Q: How does a binder grip a site where a strand offers backbone hydrogen bonds, but oily side chains lie among acidic ones that are costly to take out of water? The target is the HPr-rel-A system PqqD family peptide chaperone from an unclassified Thioalkalivibrio.

Target sequence: MSDNALQIVQGVHLRQCGEQWAAFHVGTGDTHLLDAVAGEILHCLRERGPLRRSDLSDCLEWDDAGGGPLAEWVAALLNHRLIREHVECLRGNAD

Starting minibinder: SIRSTIRHAGGRYLLDVTARYKSGQVVTVITHSRSERLIRRMERLIIRRFRENTPEEVIRAWQ

In silico complex, binder last:
């Protein structure tokens, strides 16, 4: 919905397991078992740091034909608190 | 308890299956397919694995 940068949540550890991935949150102990698409999204954010959706799409060379709309993947990862939005404008304005 | 959702967009089905075990531990599988038939089969298999295995066994099998 917003165009804020996306970043991997601090404390999430990502491990590649063949074509699949696992993301483990050290604070909660929650484990997320991810296919190649979800894993590559997280890996890109881990490697490149915060990225807006357009920059993430460019980084991944995203093709909707492969994994479908990136927005749906982002929504799922946000819902599971594996990524977060970097909301600079809202925080700055509220102060 | 086990929650499962499938979202269909752009010719793909995105499956999200999340289990909360009695220990409080949460394990989630996120995966996708072009095939509705395959994603629904995957959904059933994942739910069965969550019911029949400890979270540790599920995680180990993924790796």
């Amino acid at each position: 919905m917003s165009d804020n940068a996306l970043q991997i949540v601090q404390g999430v550890h990502l491990r590649q397991c063949g074509e699949q991935w696992a993301a483990f949150h050290v604070g909660t102990g929650d484990t997320h078992l991810l296919d190649a698409v979800a894993g590559e999204i997280l890996h890109c954010l881990r490697e490149r740091g915060p990225l807006r959706r357009s920059d993430l799409s460019d980084c991944l060379e995203w093709d909707d034909a492969g994994g479908g709309p990136l927005a749906e993947w982002v929504a799922a990862l946000l819902n599971h608190r594996l990524i977060r939005e970097h909301v600079e404008c809202l925080r700055g304005n509220a102060d | 308890s086990i929650r499962s959702t499938i979202r269909h967009a752009g010719g793909r089905y995105l499956l999200d299956v999340t289990a909360r075990y009695k220990s409080g531990q949460v394990v989630t599988v996120i995966t996708h397919s072009r095939s509705e038939r395959l994603i629904r089969r995957m959904e059933r298999l994942i739910i069965r694995r969550f019911r029949e295995n400890t979270p540790e066994e599920v995680i180990r099998a993924w790796q």

A: The binder's third strand pairs with the target backbone at Thr31, Leu33 and Asp35, while its other strands and second helix add side-chain contacts. Every structure and binding effect described here is computed, not measured. Each step makes swaps in the template, the best binder so far.

Q: What does Val26→Phe/Val27→Ile/Ile30→Val/Arg34→Thr do?

A: It is predicted to be very harmful. On the third strand, Phe26 and Ile27 keep their predecessors' contacts, and loop position 34 has no stable partner either way. The shorter Val30 still meets target Leu34 but no longer reaches His80. That lost packing may contribute, though the swaps cannot be separated.

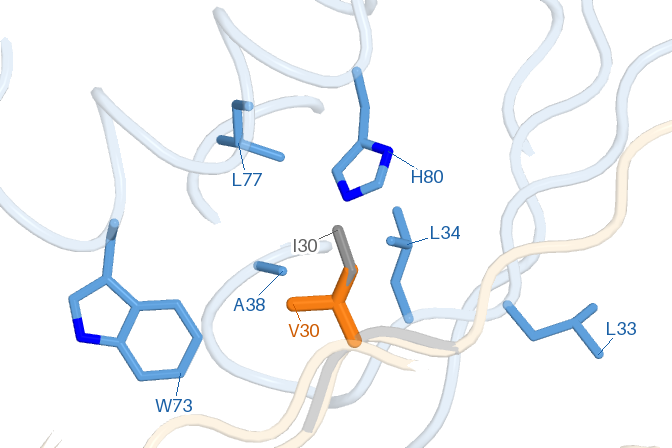
Ile30→Val near target Leu34, Trp73 and His80, with the old side chain gray, the new one orange and target residues blue. Only one of the repeated predictions is pictured each time, with dashes for its possible hydrogen bonds; a bond that most other predictions lack is treated as absent in the text.

Q: And Arg12→Gly/Val29→Phe/Trp62→Leu/Gln63→Glu?

A: This step is also predicted to do great harm. Gly12, on the second strand, loses arginine's hydrogen bonds to the target backbone at Ala65 and Gly66. In the second helix, Leu62 touches target Cys17 and Leu33 but gives up tryptophan's contacts with Gln20 and Leu34 and its bond to the Trp21 backbone. Glu63 leaves target Cys17, Phe29 stays on Leu33, and hydrogen bonds to Asp35 disappear.

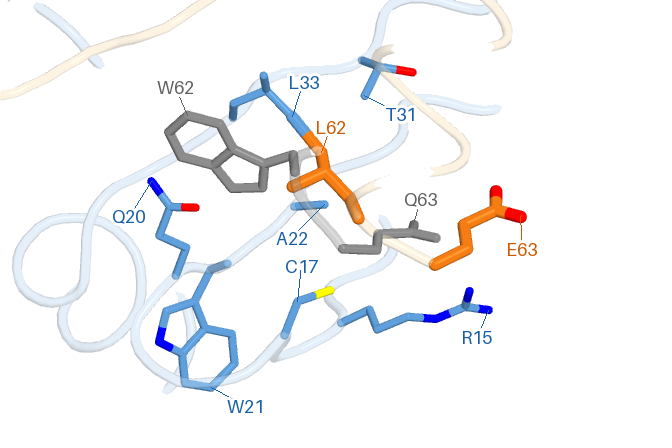
Trp62→Leu/Gln63→Glu beside target Cys17, Gln20, Trp21 and Leu33.

Q: What about Val26→Thr?

A: The swap is predicted to be helpful, and it enters the template. Valine merely rests against target Asp30. Threonine has a similar branched shape, suited to a strand, and keeps the backbone pairing with target Thr31 while adding side-chain and backbone hydrogen bonds to Asp30. Giving that acid a polar partner probably explains the gain.

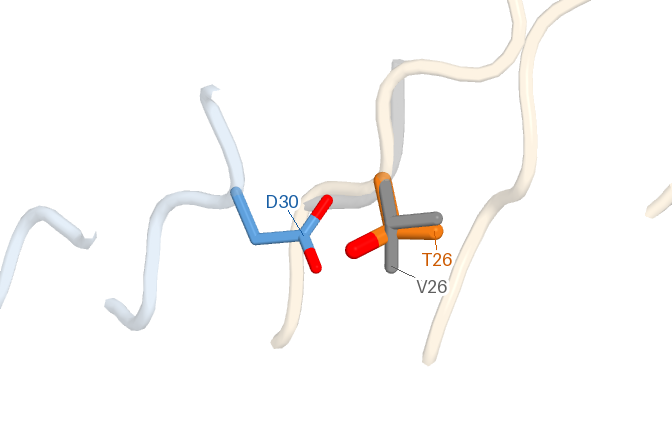
Val26→Thr next to target Asp30.

Q: How does Arg7→Asn/Leu14→Met/Val29→Leu/Ile30→Ala fare?

A: It is predicted to be severely harmful, and the binder cannot be placed reliably. In the template, Arg7 grazes target Glu72, Leu14 lies on Trp73, Val29 on Leu33, and Ile30 on Leu34 and His80. Alanine might leave a hollow in this packing, but the new contacts are unknown.

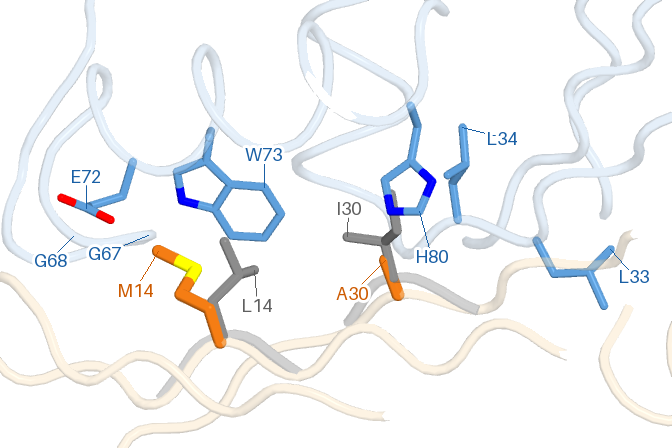
Ile30→Ala/Leu14→Met laid onto the earlier design's pose, near target Leu34, Trp73 and His80.

Q: What follows from Ile59→Leu?

A: The prediction is strongly harmful. This second-helix residue keeps its contact with target Thr31 and adds Leu33, while binder Thr26 loses its backbone hydrogen bond to target Asp30. Moving a methyl branch may disturb the neighbouring strand, but the contacts do not readily explain so large an effect.

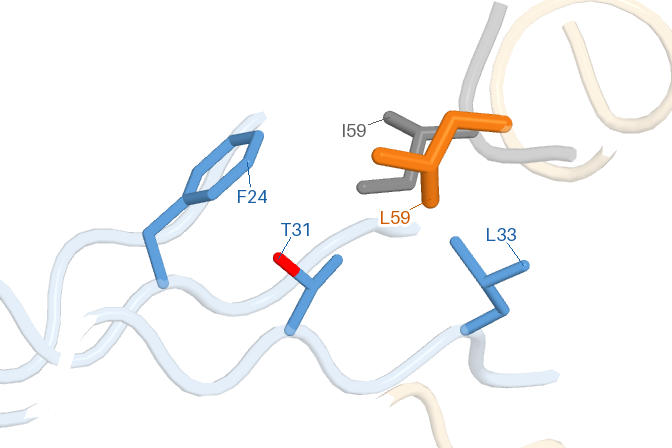
Ile59→Leu among target Phe24, Thr31 and Leu33.

Q: And Asp16→Lys/Thr26→Glu/Thr31→Tyr/Gln63→His?

A: Together they are predicted to be very harmful, with no trustworthy bound arrangement. They replace the binder's hydrogen-bond partners for target His80 and Asp30, along with residues touching Asp35 and Cys17. Repulsion between binder Glu26 and target Asp30 is one possible cause.

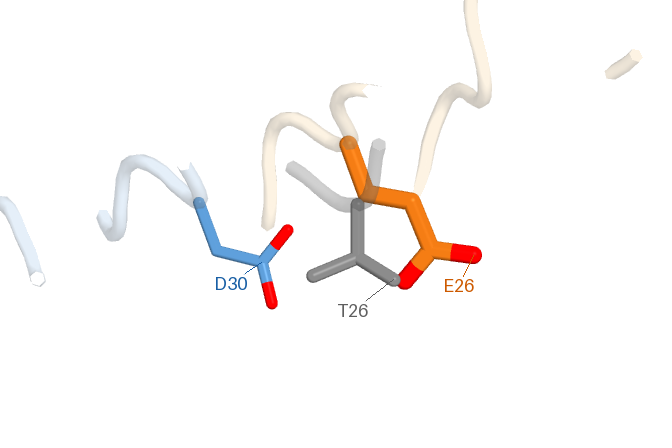
Thr26→Glu beside target Asp30.

Q: What happens with Thr18→Ile/His32→Phe/Val58→Met?

A: A large harmful effect is predicted. Ile18, on the second strand, sits more fully against target His80, and helical Met58 still only skims Leu33. Binder Phe32 preserves the packing with target Val37 and Trp73, but its ring cannot make histidine's hydrogen bond to Asp35. Binder Thr26 also loses its backbone bond to target Asp30. These losses may outweigh the bonds gained elsewhere.

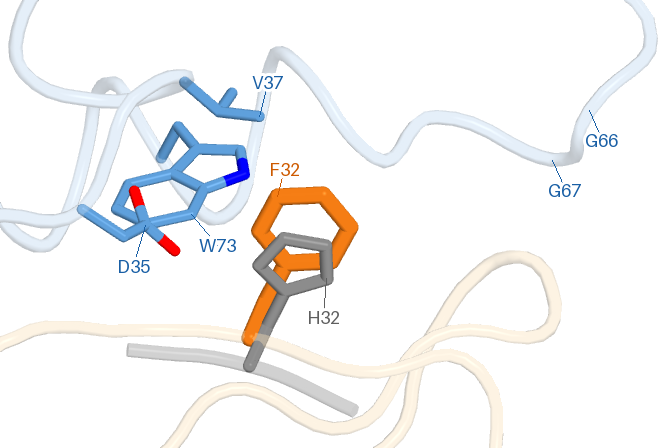
Binder His32→Phe near target Asp35, Val37 and Trp73.

Q: How about Thr26→Glu/Val29→Thr/Thr31→Ser/Arg34→Ser?

A: This combination is predicted to be highly harmful. Glu26 keeps the backbone bonds but puts a negative charge near target Asp30, where threonine offers a hydroxyl. Thr29 stays on target Leu33, Ser31 has less contact with Asp35, and Ser34 loses a faint touch on Ala65. Charge repulsion is a plausible culprit, though it is not isolated.

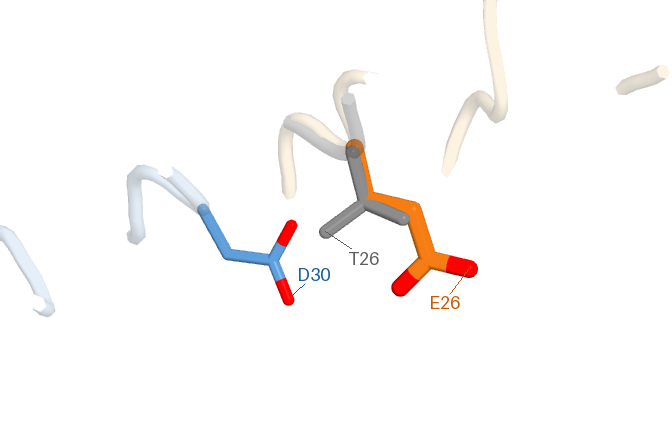
Thr26→Glu with target Asp30.

Q: What does Ala9→Glu do?

A: It is predicted to be harmful. Alanine, on the first strand, fits against Pro69 and Glu72 of a target helix. Glutamate loses the proline contact and brings its own acid close to Glu72, which probably repels it.

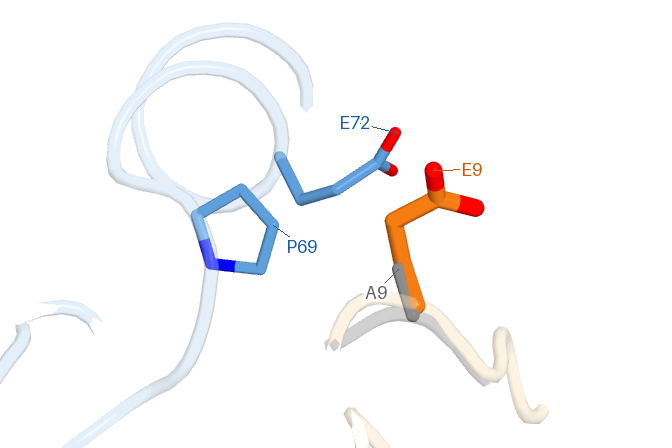
Ala9→Glu facing target Pro69 and Glu72.

Q: And Gln25→Thr?

A: That swap is predicted to be harmless but brings no clear benefit, so the template keeps glutamine. On the third strand, Gln25 brushes target Gly29 and Asp30. Threonine settles against Gly29, and binder Arg34 gains a bond to the target's Ala65 backbone. Added contacts need not mean a better design.

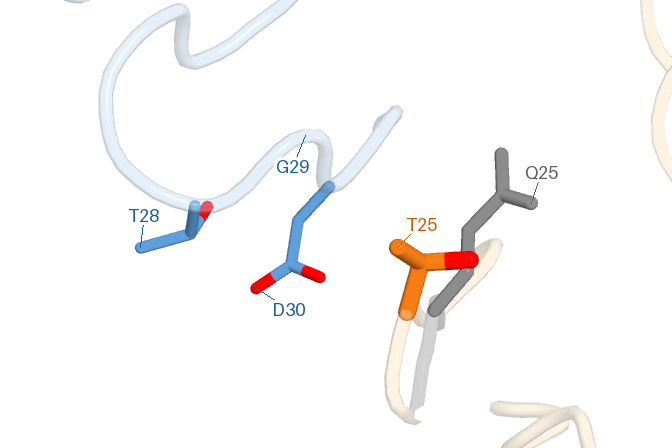
Gln25→Thr near target Thr28, Gly29 and Asp30.

Q: What comes of Val29→Glu?

A: The predicted effect is neutral, and valine stays. Glutamate still leans on target Leu33, and binder Trp62 gains contact with target Cys17. Presumably glutamate's methylene groups supply the packing while its charge stays in water.

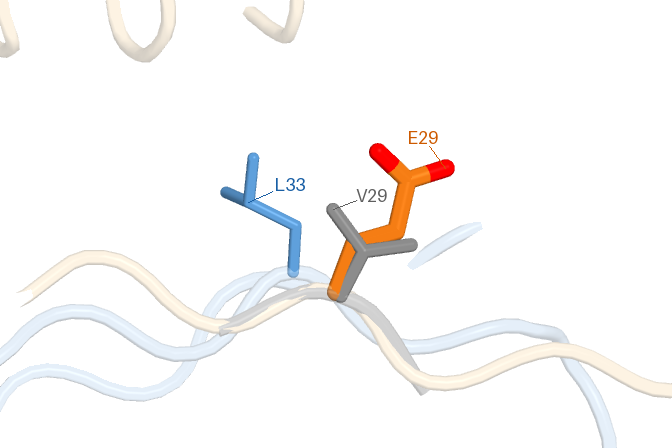
Val29→Glu beside target Leu33.

Q: What about Ala9→Gln/Leu14→His/Ile59→Lys?

A: These swaps are predicted to be very harmful, leaving the binder's position uncertain. The original nonpolar residues meet the target at Pro69 and Glu72, at Trp73, and at Thr31, respectively. Making them all polar may raise the cost of burying them, but no single swap can be blamed.

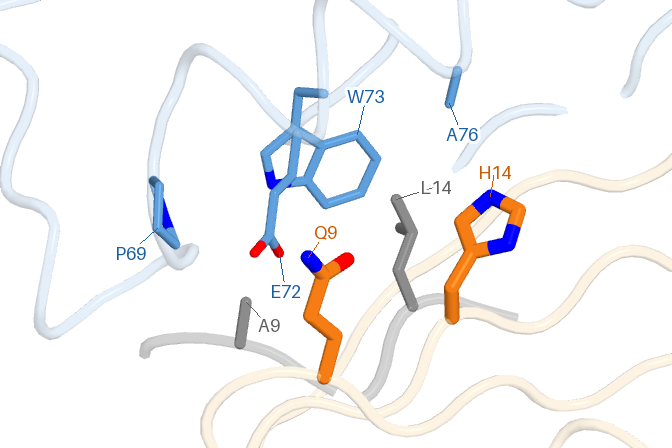
Leu14→His/Ala9→Gln near target Pro69, Glu72 and Trp73.

Q: How does Ala9→Ile compare with the template?

A: It comes out as harmful in the prediction. Isoleucine retains contact with target Pro69 and Glu72, but binder Arg12 slips off target Gly67. Since both an acidic and an oily replacement do worse than alanine, this spot probably prefers a small side chain.

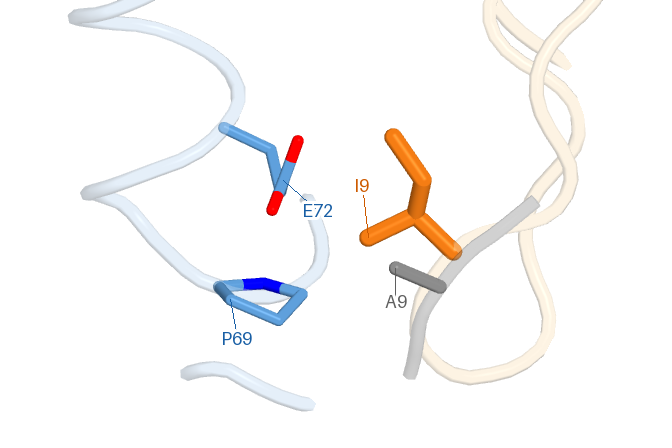
Ala9→Ile facing target Pro69 and Glu72.

Q: And Arg12→Phe/Thr18→His/Ile30→His/Trp62→Phe?

A: The step is predicted to be harmful. Binder His30 keeps the strand pairing and packing and adds a hydrogen bond to target His32, while binder His18 finds no lasting partner. Neither phenylalanine side chain can donate a hydrogen bond, so links to the target backbone at Ala65, Gly66 and Trp21 vanish. Binder Thr26 loses its backbone bond to target Asp30 too. The new bond apparently cannot compensate.

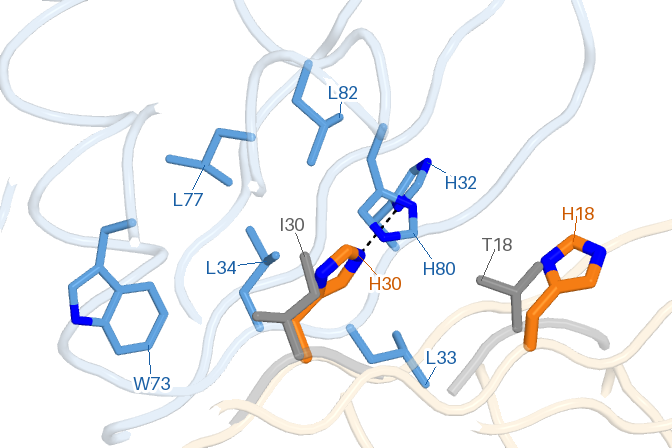
Ile30→His/Thr18→His near target His32, Leu34 and His80.

Q: What does Leu14→Ile/Ile30→Leu/His32→Ser do?

A: The trio is predicted to be helpful and is carried forward. Ile14 touches target Glu72 as well as Trp73, and Leu30 preserves the backbone pairing and the contacts with Leu34 and His80. Ser32 gives up target Val37 but, unlike phenylalanine, keeps a side-chain hydrogen bond to Asp35. Elsewhere, binder Ala9 and Arg12 lose touch with target Pro69 and Gly67. Isoleucine's liking for strands and serine's compact hydroxyl may help, but the credit belongs to the set.

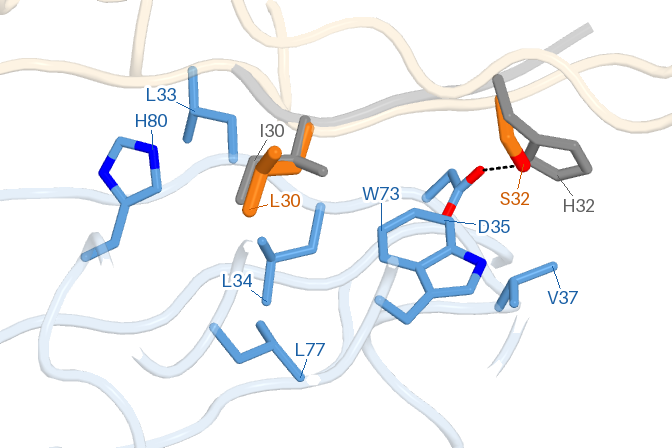
Binder Ile30→Leu/His32→Ser near target Leu34, Asp35, Trp73 and His80.

Q: How about Arg7→Lys/Val17→Ala/Ala19→Lys/Thr54→Ser?

A: A helpful effect is predicted, and this becomes the template. Lys7 only grazes target Glu72, as arginine does. Positions 17 and 19 on the second strand and 54 in a loop make no steady contact before or after. The second helix engages more, with Ile59 reaching target Leu33 and Trp62 bonding to the Leu34 backbone. The benefit may be indirect, as the swapped residues' own contacts do not explain it.

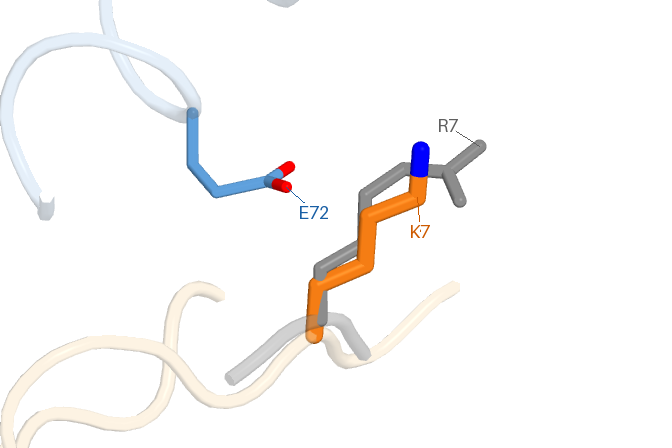
Arg7→Lys beside target Glu72.

Q: And Val27→Arg/Thr31→Ser/Val58→Ile?

A: This is predicted to be strongly harmful. Arg27 abandons valine's packing against target Leu33, Ser31 only brushes Asp35 and Trp73, and Ile58 has no stable contact. Binder Ile59 also leaves target Leu33, and binder Trp62 loses its bonds to the target backbone. Uncovering the oily Leu33 and loosening the helix may account for the drop.

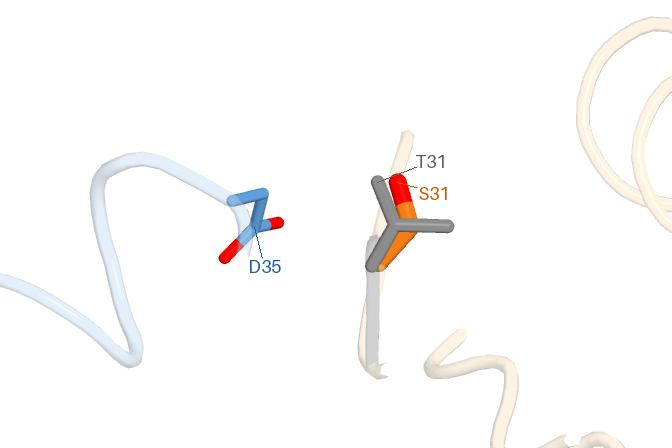
Binder Thr31→Ser next to target Asp35.

Q: Which design is best overall?

A: It carries Val26→Thr, Leu14→Ile/Ile30→Leu/His32→Ser and Arg7→Lys/Val17→Ala/Ala19→Lys/Thr54→Ser. It is predicted to be far better than the start, with a confidently modelled interface.

Final sequence: SIRSTIKHAGGRYILDATKRYKSGQTVTVLTSSRSERLIRRMERLIIRRFRENSPEEVIRAWQ

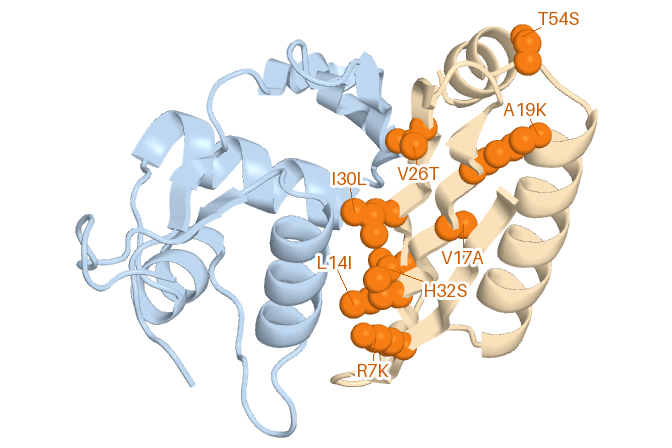
The whole final complex, with the target pale blue, the binder pale orange and side chains that differ from the start as orange spheres.

Q: What does this target want from a binder?

A: The predictions favor a strand paired through binder positions 26, 28 and 30, with a hydrogen-bonding side chain at each end: Thr26 for target Asp30 and Ser32 for target Asp35. Of the gains, only threonine's is shown by a lone swap. They also favor nonpolar cover, with binder Val27 on target Leu33, leucine or isoleucine at 30 on target Leu34, and either of those at 14 on target Trp73.

Around that core, the favored binder keeps a small Ala9 against target Glu72, Asp16 bonded to target His80, and Ile59 over target Thr31, where even leucine is predicted to be costly. Its Trp62 offers both a broad ring and hydrogen bonding to the target backbone. Binder positions 25 and 29 tolerate the single swaps tried.

The predictions argue against bulk at binder position 9 and acids facing target Glu72 or Asp30. They also discourage stripping hydrogen-bond donors or nonpolar cover from the interface, although that advice, like the warning about Asp30, rests on swaps made in groups.